An arginine, the only charged residue in a largely nonpolar site, projects from a helix of the target, a polyketide cyclase from Actinomycetes. Leucines, alanines and a threonine share that helix, and beside it lie loops and two strand phenylalanines. A 94-residue minibinder was varied against this surface. All structures were modelled, and each outcome reflects a computed assessment of the interface, not a measured affinity.

Target sequence: MPCPAPPDAFYDLLVDPRRRPEWQSSLRRVDAVRPAGGGPVASSGTTWRDVTVVPGITPSMRLTVAERPTHWVEEGRFGAFRAWLRLDLLPHGAGSQAVPRFVVHGPLGLGRLLTLTAVPAIRADLHRAAALAAGA

Starting binder: NSEAEAKAKAERLLALLELVLQQVMVNFKNAGATKLSLEKKQESPDLTTFTIRAVKDGKPMTLTVEFDGKKGRASLRLSSDELPMDVEEDAAFN

Structure prediction before any mutation:
């Protein structure tokens, strides 16, 4: 998924949980953003809670890898479900190319169902994020 | 107690399935699907069928989930002209 903004700028938009509701259409807001050890929000160990548009789905989130500007990894938990997202950013001309990888583990069948149906939604959200990064 | 526990477990699994299917509807909408519908049909006391229908890029999509409350099992079938494959998975919930 291409973006006209360079990798640094796109990374900084995407990794920040405080900005996530601006481009991730499934989120109403995020709560309780807590950087690890008082460091920056875009650092490994930062936690937050997603408040989604589906009542009752409020995953607990953690940024587990933050390698600016090349990639980051986040993990989410909601009951028996566990979600994992990696985003890689590659240079693409004067801009960047975003490559998402997403998996949900859960009770047999439901994790796979969520994984298969979420990938196209993530790609659509990344298009929205690319427009934001270009306007910034 | 054992029978009551199995019944309560089946009710919890059905509620979880309904919640997950609401998330699937959101995923389809966010991916650009339109004309979304979710139909729940009680086929028998122990068999519930959910059908999600949608249109994306002018092509119909159908997701069918059958939940067998007696066995605690679900089977899923996703059919799409854009993705011309049937994925059938028999999911057993413990």
């Amino acid at each position: 998924m291409p973006c006209p903004a360079p990798p640094d700028a796109f990374y900084d938009l995407l990794v920040d949980p405080r900005r996530r509701p601006e481009w991730q259409s499934s989120l109403r807001r995020v709560d309780a953003v807590r950087p690890a050890g008082g460091g920056p929000v875009a650092s490994s160990g930062t936690t937050w809670r997603d408040v989604t548009v589906v009542p009752g789905i409020t995953p607990s989130m953690r940024l587990t890898v933050a390698e600016r500007p090349t990639h980051w990894v986040e993990e989410g938990r909601f009951g028996a479900f566990r979600a994992w997202l990696r985003l890689d950013l590659l240079p693409h001309g004067a801009g960047s190319q975003a490559v998402p990888r997403f998996v949900v583990h859960g009770p047999l069948g439901l994790g796979r169902l969520l994984t298969l149906t979420a990938v196209p939604a993530i790609r659509a959200d990344l298009h929205r994020a690319a427009a934001l990064a270009a306007g910034a | 107690n054992s029978e009551a526990e199995a019944k309560a477990k089946a009710e919890r699994l059905l509620a979880l399935l309904e919640l997950v299917l609401q998330q699937v509807m959101v995923n389809f909408k966010n991916a650009g699907a339109t004309k979304l519908s979710l139909e729940k049909k009680q086929e028998s006391p122990d068999l519930t069928t959910f059908t999600i229908r949608a249109v994306k890029d002018g092509k119909p999509m159908t997701l069918t989930v059958e939940f067998d409350g007696k066995k605690g099992r679900a089977s899923l079938r996703l059919s799409s002209d854009e993705l011309p494959m049937d994925v059938e998975e028999d999911a057993a919930f413990n």

The binder began with its first helix across the site. Its Leu16, Leu19 and Val20 covered target Ile57, Phe78, Phe81, Leu110 and Leu114, while its Asn27 and Asn30 hydrogen-bonded to target Thr117 and Ser25. From the binder's sheet, Leu63 and Leu76 met target Leu113, and Glu89 formed a salt bridge with target Arg112. Each step mutated the parent, meaning the best binder up to that point.

The first step combined Gln22Val, Gln23Asn and Phe28Ser in the first helix and was strongly disfavored by the calculation. Val22 and Asn23 both settled against target Val54, but Ser28 only grazed target Thr117, which the phenyl ring had covered. Losing that cover may have outweighed the gains, though the three effects could not be separated.

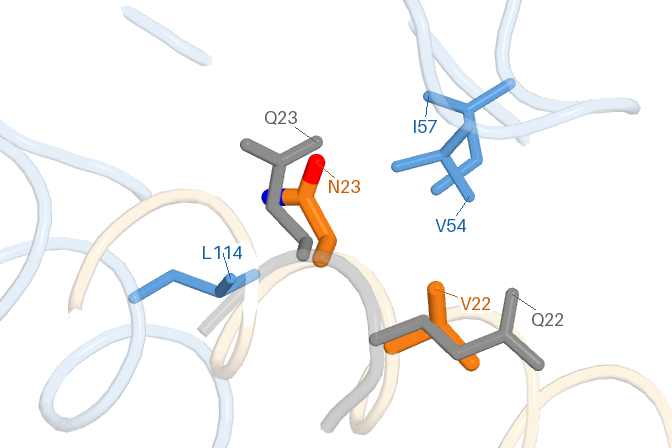
Gln23Asn and Gln22Val near target Val54, Ile57 and Leu114, with old side chains gray, new ones orange and target residues blue. Throughout, dashed lines are the polar contacts of just the one model drawn; the text goes by what most predictions agree on, which may be fewer bonds.

Gln22Phe, Phe28Leu and Lys56Pro came out behind in the prediction. Position 22 stayed marginal to target Val54, Leu28 scarcely reached target Thr117, and Pro56 lost the lysine's faint touch on target Pro120. Proline also lacks a backbone amide hydrogen and may have disturbed the binder's second strand.

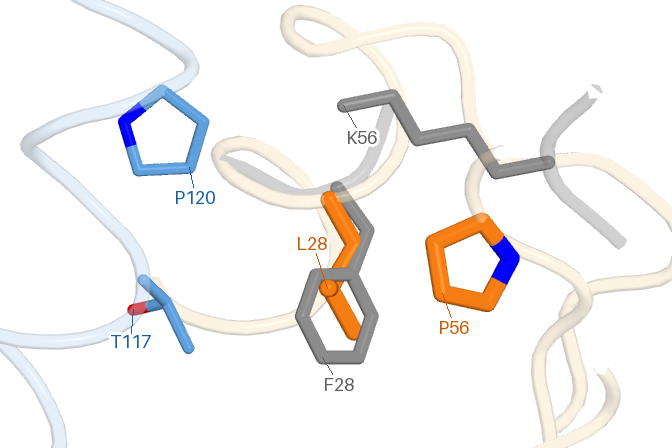
Phe28Leu and Lys56Pro with target Thr117 and Pro120.

Asn27Phe with Leu83Gln left the prediction essentially unchanged. Phe27 gave up the hydrogen bond to target Thr117 but spread over target Leu114, Thr117, Ala118 and Ala121, apparently an even trade of a polar bond for nonpolar contact. Loop position 83 had no lasting partner in either form.

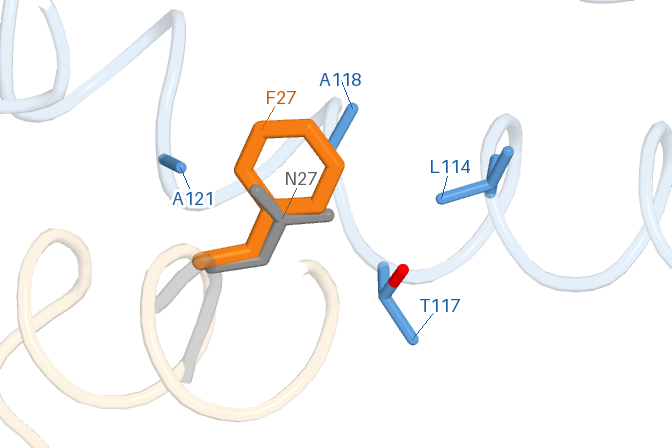
Asn27Phe with target Leu114, Thr117, Ala118 and Ala121.

When Asn27Phe and Leu83Gln were joined by Phe93Ala, the modelled interaction got stronger, and this variant became the parent. Phe27 made the same contacts as in the preceding step, so the difference lay with Phe93Ala, at least in this combination. Neither residue at loop position 93 held on to the target, leaving the gain unexplained by contacts.

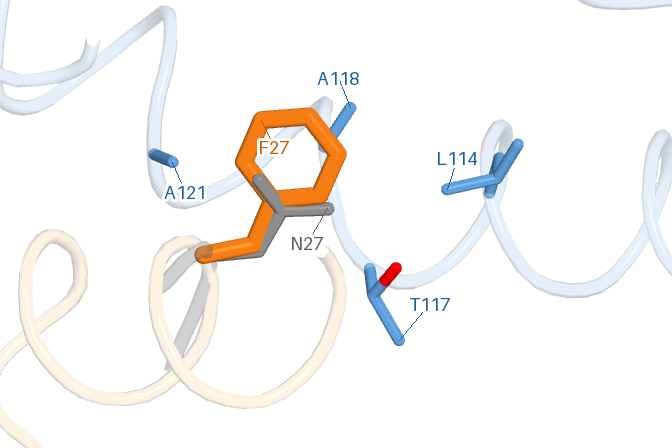
Asn27Phe beside target Leu114, Thr117, Ala118 and Ala121.

Leu17Ser and Leu76Ser gave a poorer predicted binder. The two leucines, one in the first helix and one in the fourth strand, had rested on target Leu110 and Leu113 respectively. The serines hardly reached them, and their short, polar side chains probably left these greasy residues poorly covered.

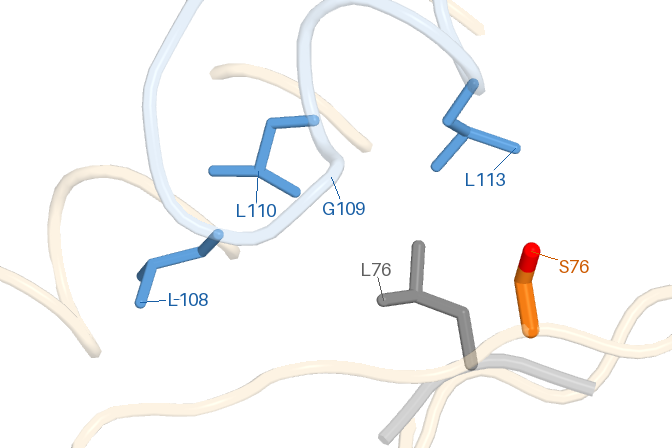
Leu76Ser with target Leu108, Gly109, Leu110 and Leu113.

With Leu13Tyr, Phe28His and Asn30His, the design fell far behind in the prediction. No reliable binding arrangement emerged, so the new contacts were unknown. The helix mutations had replaced a light touch on target Leu108, the phenyl ring on target Thr117 and the amide bonded to target Ser25.

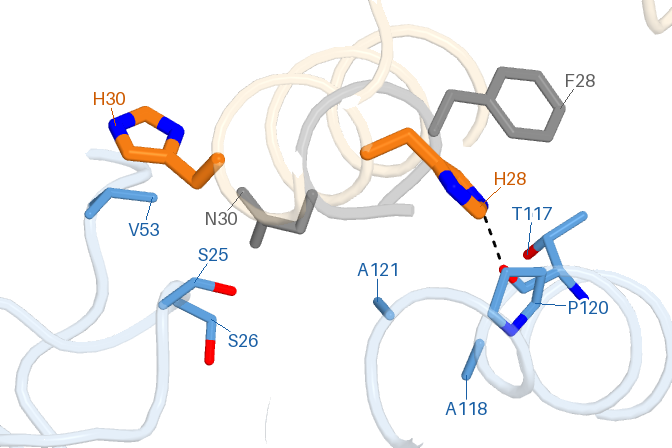
Asn30His and Phe28His near target Ser25, Thr117 and Pro120.

The variant carrying Leu13Met, Leu19Asn and Val24Ile was predicted to bind more weakly. Met13 sat more firmly on target Leu108, and Ile24 kept the valine's contacts with target Leu113 and Thr117. Asn19, however, lost target Phe78 and only brushed Ile57. A polar amide facing that nonpolar patch was a plausible cause.

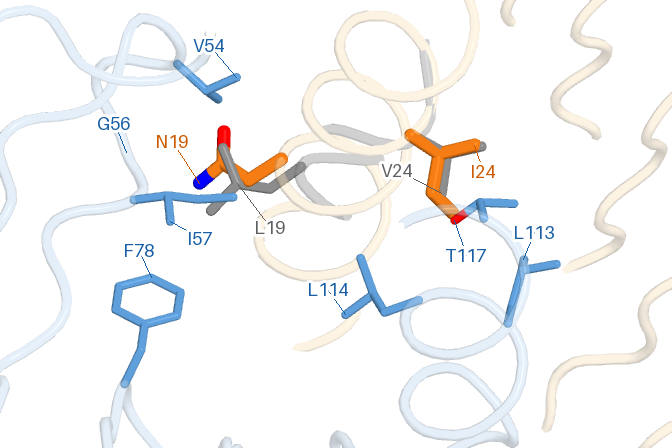
Leu19Asn and Val24Ile with target Ile57, Phe78, Leu113 and Thr117.

The calculation disfavored Leu19Ile, Gln23Phe and Glu66Asn. Ile19 retained target Ile57 but not Phe78, while Phe23 added target Thr52 to the glutamine's contacts with Val54, Ile57 and Leu114. Strand position 66 stayed clear of the target, and binder Ala91 left target Leu108. The ring's wider reach did not make up for whatever these changes cost.

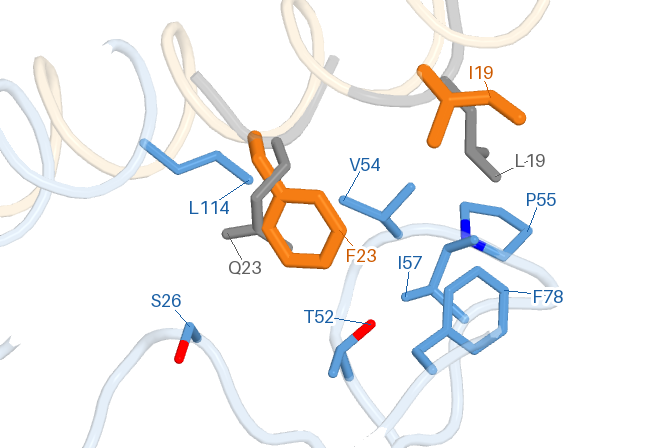
Gln23Phe and Leu19Ile with target Thr52, Val54, Ile57, Phe78 and Leu114.

Pairing Gln23Phe with Ala31Leu made the modelled interaction much weaker. Phe23 gained target Ser26 and Thr52 but lost Leu114, and Leu31 extended from target Pro120 to Ala121. Binder Asn30 found new hydrogen bonds, yet binder Val24, Glu89 and Ala91 lost their contacts with target Thr117, Gly109 and Leu108 respectively. The added bulk may have shifted the binder's seating.

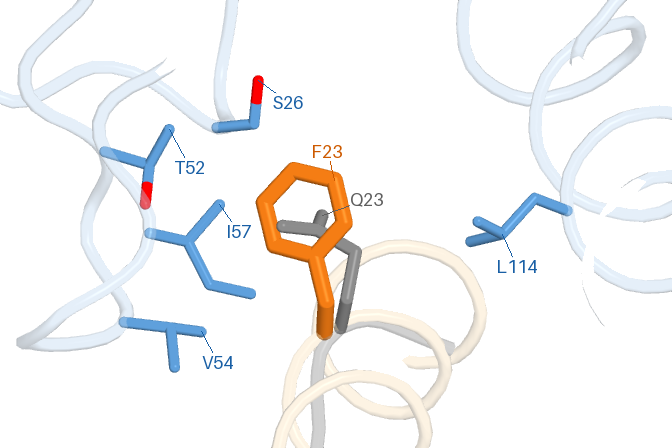
Gln23Phe with target Ser26, Thr52, Val54, Ile57 and Leu114.

Ala31Tyr and Leu76Tyr came out about level in the prediction. Tyr31 lay on target Pro120, as the alanine had. Tyr76 kept target Leu113, added Gly109 and Leu110, and hydrogen-bonded to the target backbone at Leu108. Meanwhile binder Leu16 replaced Leu17 against target Leu110. Both rings were accommodated, without net benefit.

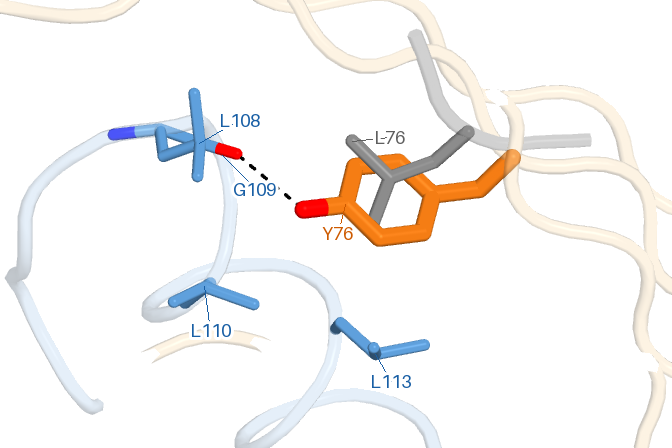
Leu76Tyr with target Leu108, Gly109, Leu110 and Leu113.

Leu17Ala, Leu19Met and Phe27Val produced a far poorer predicted binder, one that could not be placed on the target with confidence. In the parent, these helix positions had covered target Leu110, the Ile57 and Phe78 pair, and the stretch from Leu114 to Ala121. Shrinking two of the three side chains may have removed too much nonpolar contact.

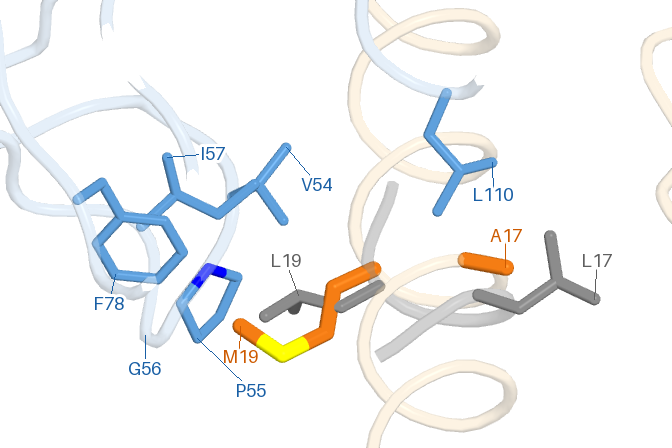
Leu19Met and Leu17Ala near target Ile57, Phe78 and Leu110.

Leu19Val, Glu89His and Asp90Tyr made little difference to predicted binding. Val19 kept target Ile57 and lost Phe78, so that contact was dispensable in this setting. In the fifth strand, His89 withdrew from target Leu108 and Gly109, Tyr90 took over both, and binder Glu88 formed a salt bridge with target Arg112. These gains may have offset the losses.

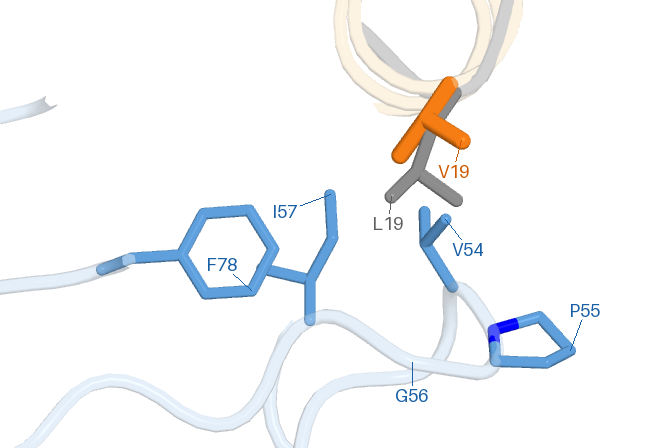
Leu19Val near target Val54, Ile57 and Phe78.

The calculation was similarly indifferent to Val20Ile and Leu21Ile. Ile20 met target Phe81, Leu110 and Leu114 just as the valine had, suggesting room for one more carbon in this hydrophobic patch. Its helix neighbor, Ile21, gave up only a glancing contact with target Leu113.

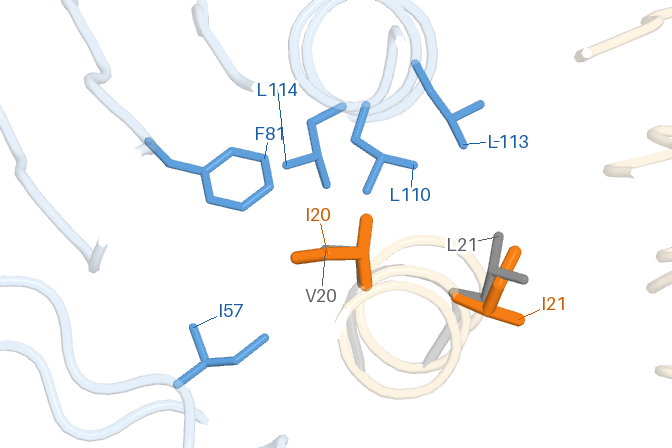
Val20Ile and Leu21Ile with target Phe81, Leu110, Leu113 and Leu114.

Phe27Leu with Gly72Lys came out ahead in the prediction and was carried forward. Leu27 kept target Thr117, Ala118 and Ala121, although both it and binder Gln23 lost target Leu114. Strand residue Lys72, like the glycine, only skimmed target Leu108. Leucine may have fitted better over the small alanines, or replacing glycine may have steadied the strand; the contacts did not distinguish these explanations.

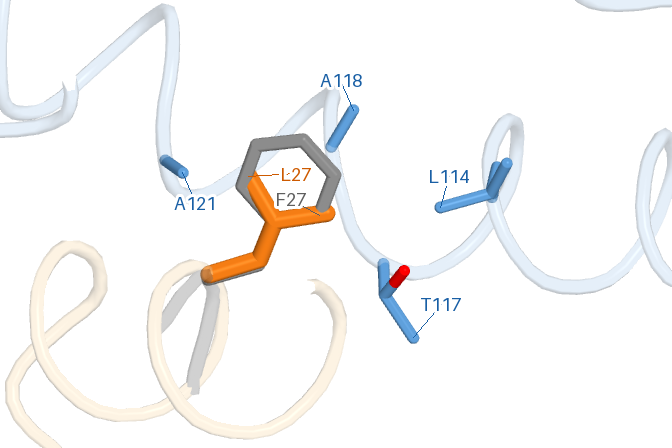
Phe27Leu with target Leu114, Thr117, Ala118 and Ala121.

Ser79Val, Met85Phe and Asp86Glu were favored by the calculation and gave a new parent. Met85 had made no stable contact, whereas Phe85 reached from the fifth strand to target Arg112, Leu113 and Leu116. A phenyl ring suits both leucines and an arginine's long side chain, making it the likeliest contributor, though it was not tested alone. Glu86 just grazed target Arg112, and Val79 stayed off the interface. Elsewhere, binder Gln83 gained target Leu116, Leu17 gained target Leu108, and Glu89 hydrogen-bonded to that leucine's backbone.

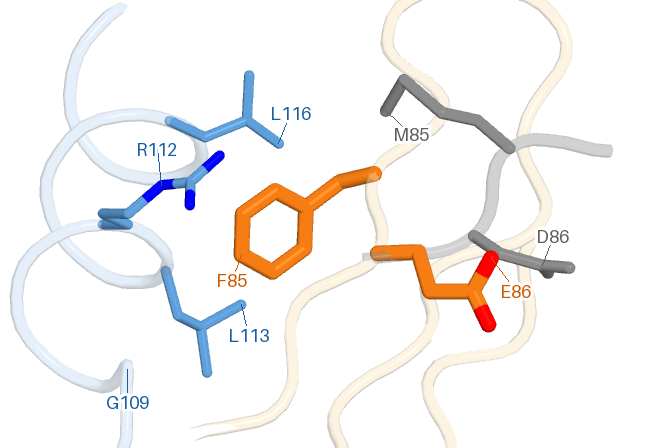
Met85Phe and Asp86Glu with target Arg112, Leu113 and Leu116, the old binder laid onto the new pose.

After Ala31Leu, Ala91Met and Asn94Tyr, the binder was predicted to bind much more weakly. Leu31 added target Thr117 to Pro120. In the binder's tail, Met91 moved from target Leu108 to Pro107, and Tyr94 lay against target Ala80 and Pro107. Binder Leu13 and Leu17 both lost target Leu108, and Leu17 also lost target Leu110. The larger side chains seemed to have displaced the binder from that leucine-rich corner.

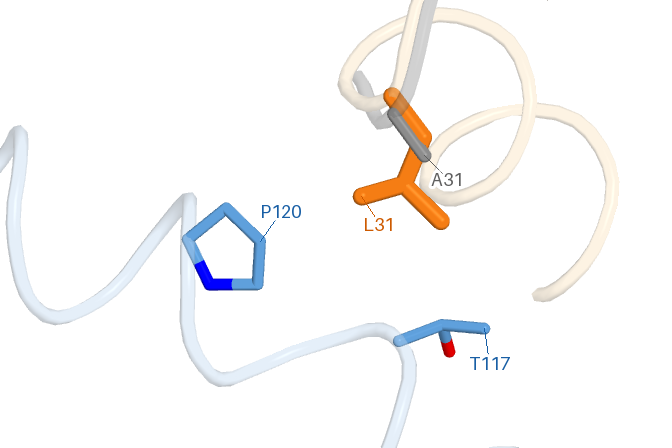
Ala31Leu with target Thr117 and Pro120, the old binder laid onto the new pose.

Leu13Phe, Leu27Glu and Phe28Leu were heavily disfavored by the calculation. Phe13 added target Leu110 to Leu108. Glu27 kept the leucine's partners and hydrogen-bonded to target Thr117 and the Ala118 backbone, while Leu28 lost target Thr117 altogether. Partly burying a carboxylate without a countercharge is costly, and this, the missing ring at position 28, or both could have accounted for the drop.

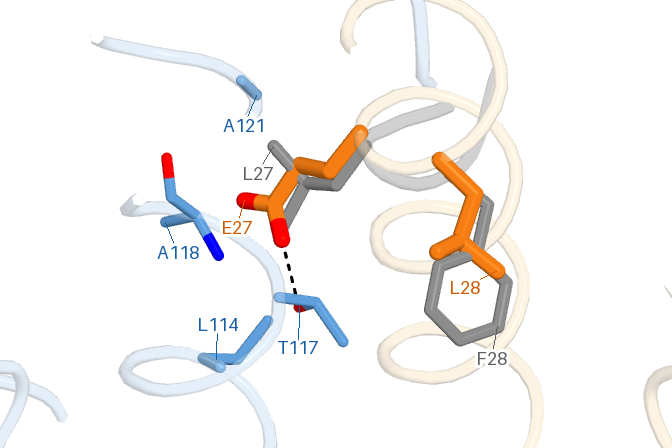
Leu27Glu and Phe28Leu with target Leu114, Thr117, Ala118 and Ala121.

Val24Lys, Leu63Gln and Phe85Ile left the design far behind in the prediction, with no dependable bound structure. All three original side chains had converged on target Leu113 from the binder's helix and sheet. Introducing a charge and an amide while removing the ring probably broke up this hydrophobic cluster.

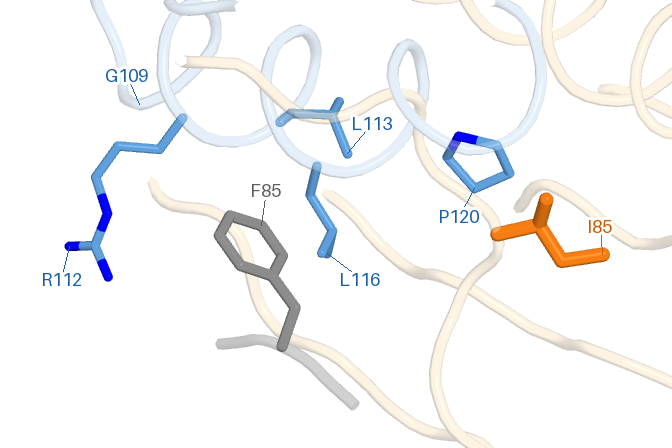
Phe85Ile with target Arg112, Leu113 and Leu116, the variant laid onto the earlier design's pose.

The best design overall carried Asn27Leu, Gly72Lys, Ser79Val, Leu83Gln, Met85Phe, Asp86Glu and Phe93Ala. It was a far better predicted binder than the starting sequence, and its interface was modelled with confidence.

Final binder: NSEAEAKAKAERLLALLELVLQQVMVLFKNAGATKLSLEKKQESPDLTTFTIRAVKDGKPMTLTVEFDGKKKRASLRLVSDEQPFEVEEDAAAN

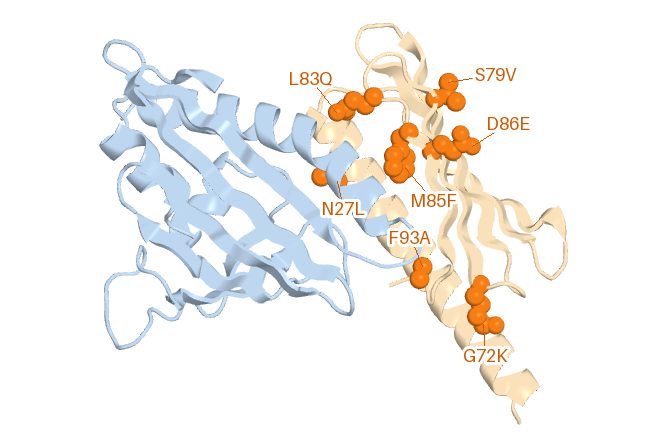
The whole final complex, with the target pale blue, the binder pale orange and side chains that differ from the start as orange spheres.

For this target, the predictions favored broad nonpolar coverage. Binder Val24, Leu63, Leu76 and Phe85 surrounded target Leu113, with the phenyl ring also covering target Arg112 and Leu116. Binder Leu13, Leu16, Leu17, Leu19 and Val20 spanned target Ile57, Phe78, Phe81, Leu108 and Leu110, while Leu27 and Phe28 covered the area around target Thr117. Polar anchoring came at the edges, from binder Asn30 to target Ser25 and from binder Glu89 to the target backbone at Leu108 and Gly109. Valine at binder position 19, isoleucine at 20 and tyrosine at 31 or 76 were tolerated in the combinations tried.

The predictions went against variants that put polar or charged side chains in place of the binder's nonpolar ones at 17, 19, 24, 27, 63 or 76, and against every variant that replaced Phe28. They also disfavored those with phenylalanine at 23 or leucine at 31, despite added contacts. Because these mutations came in groups, the evidence spoke more firmly for keeping the hydrophobic surface intact than against any single substitution.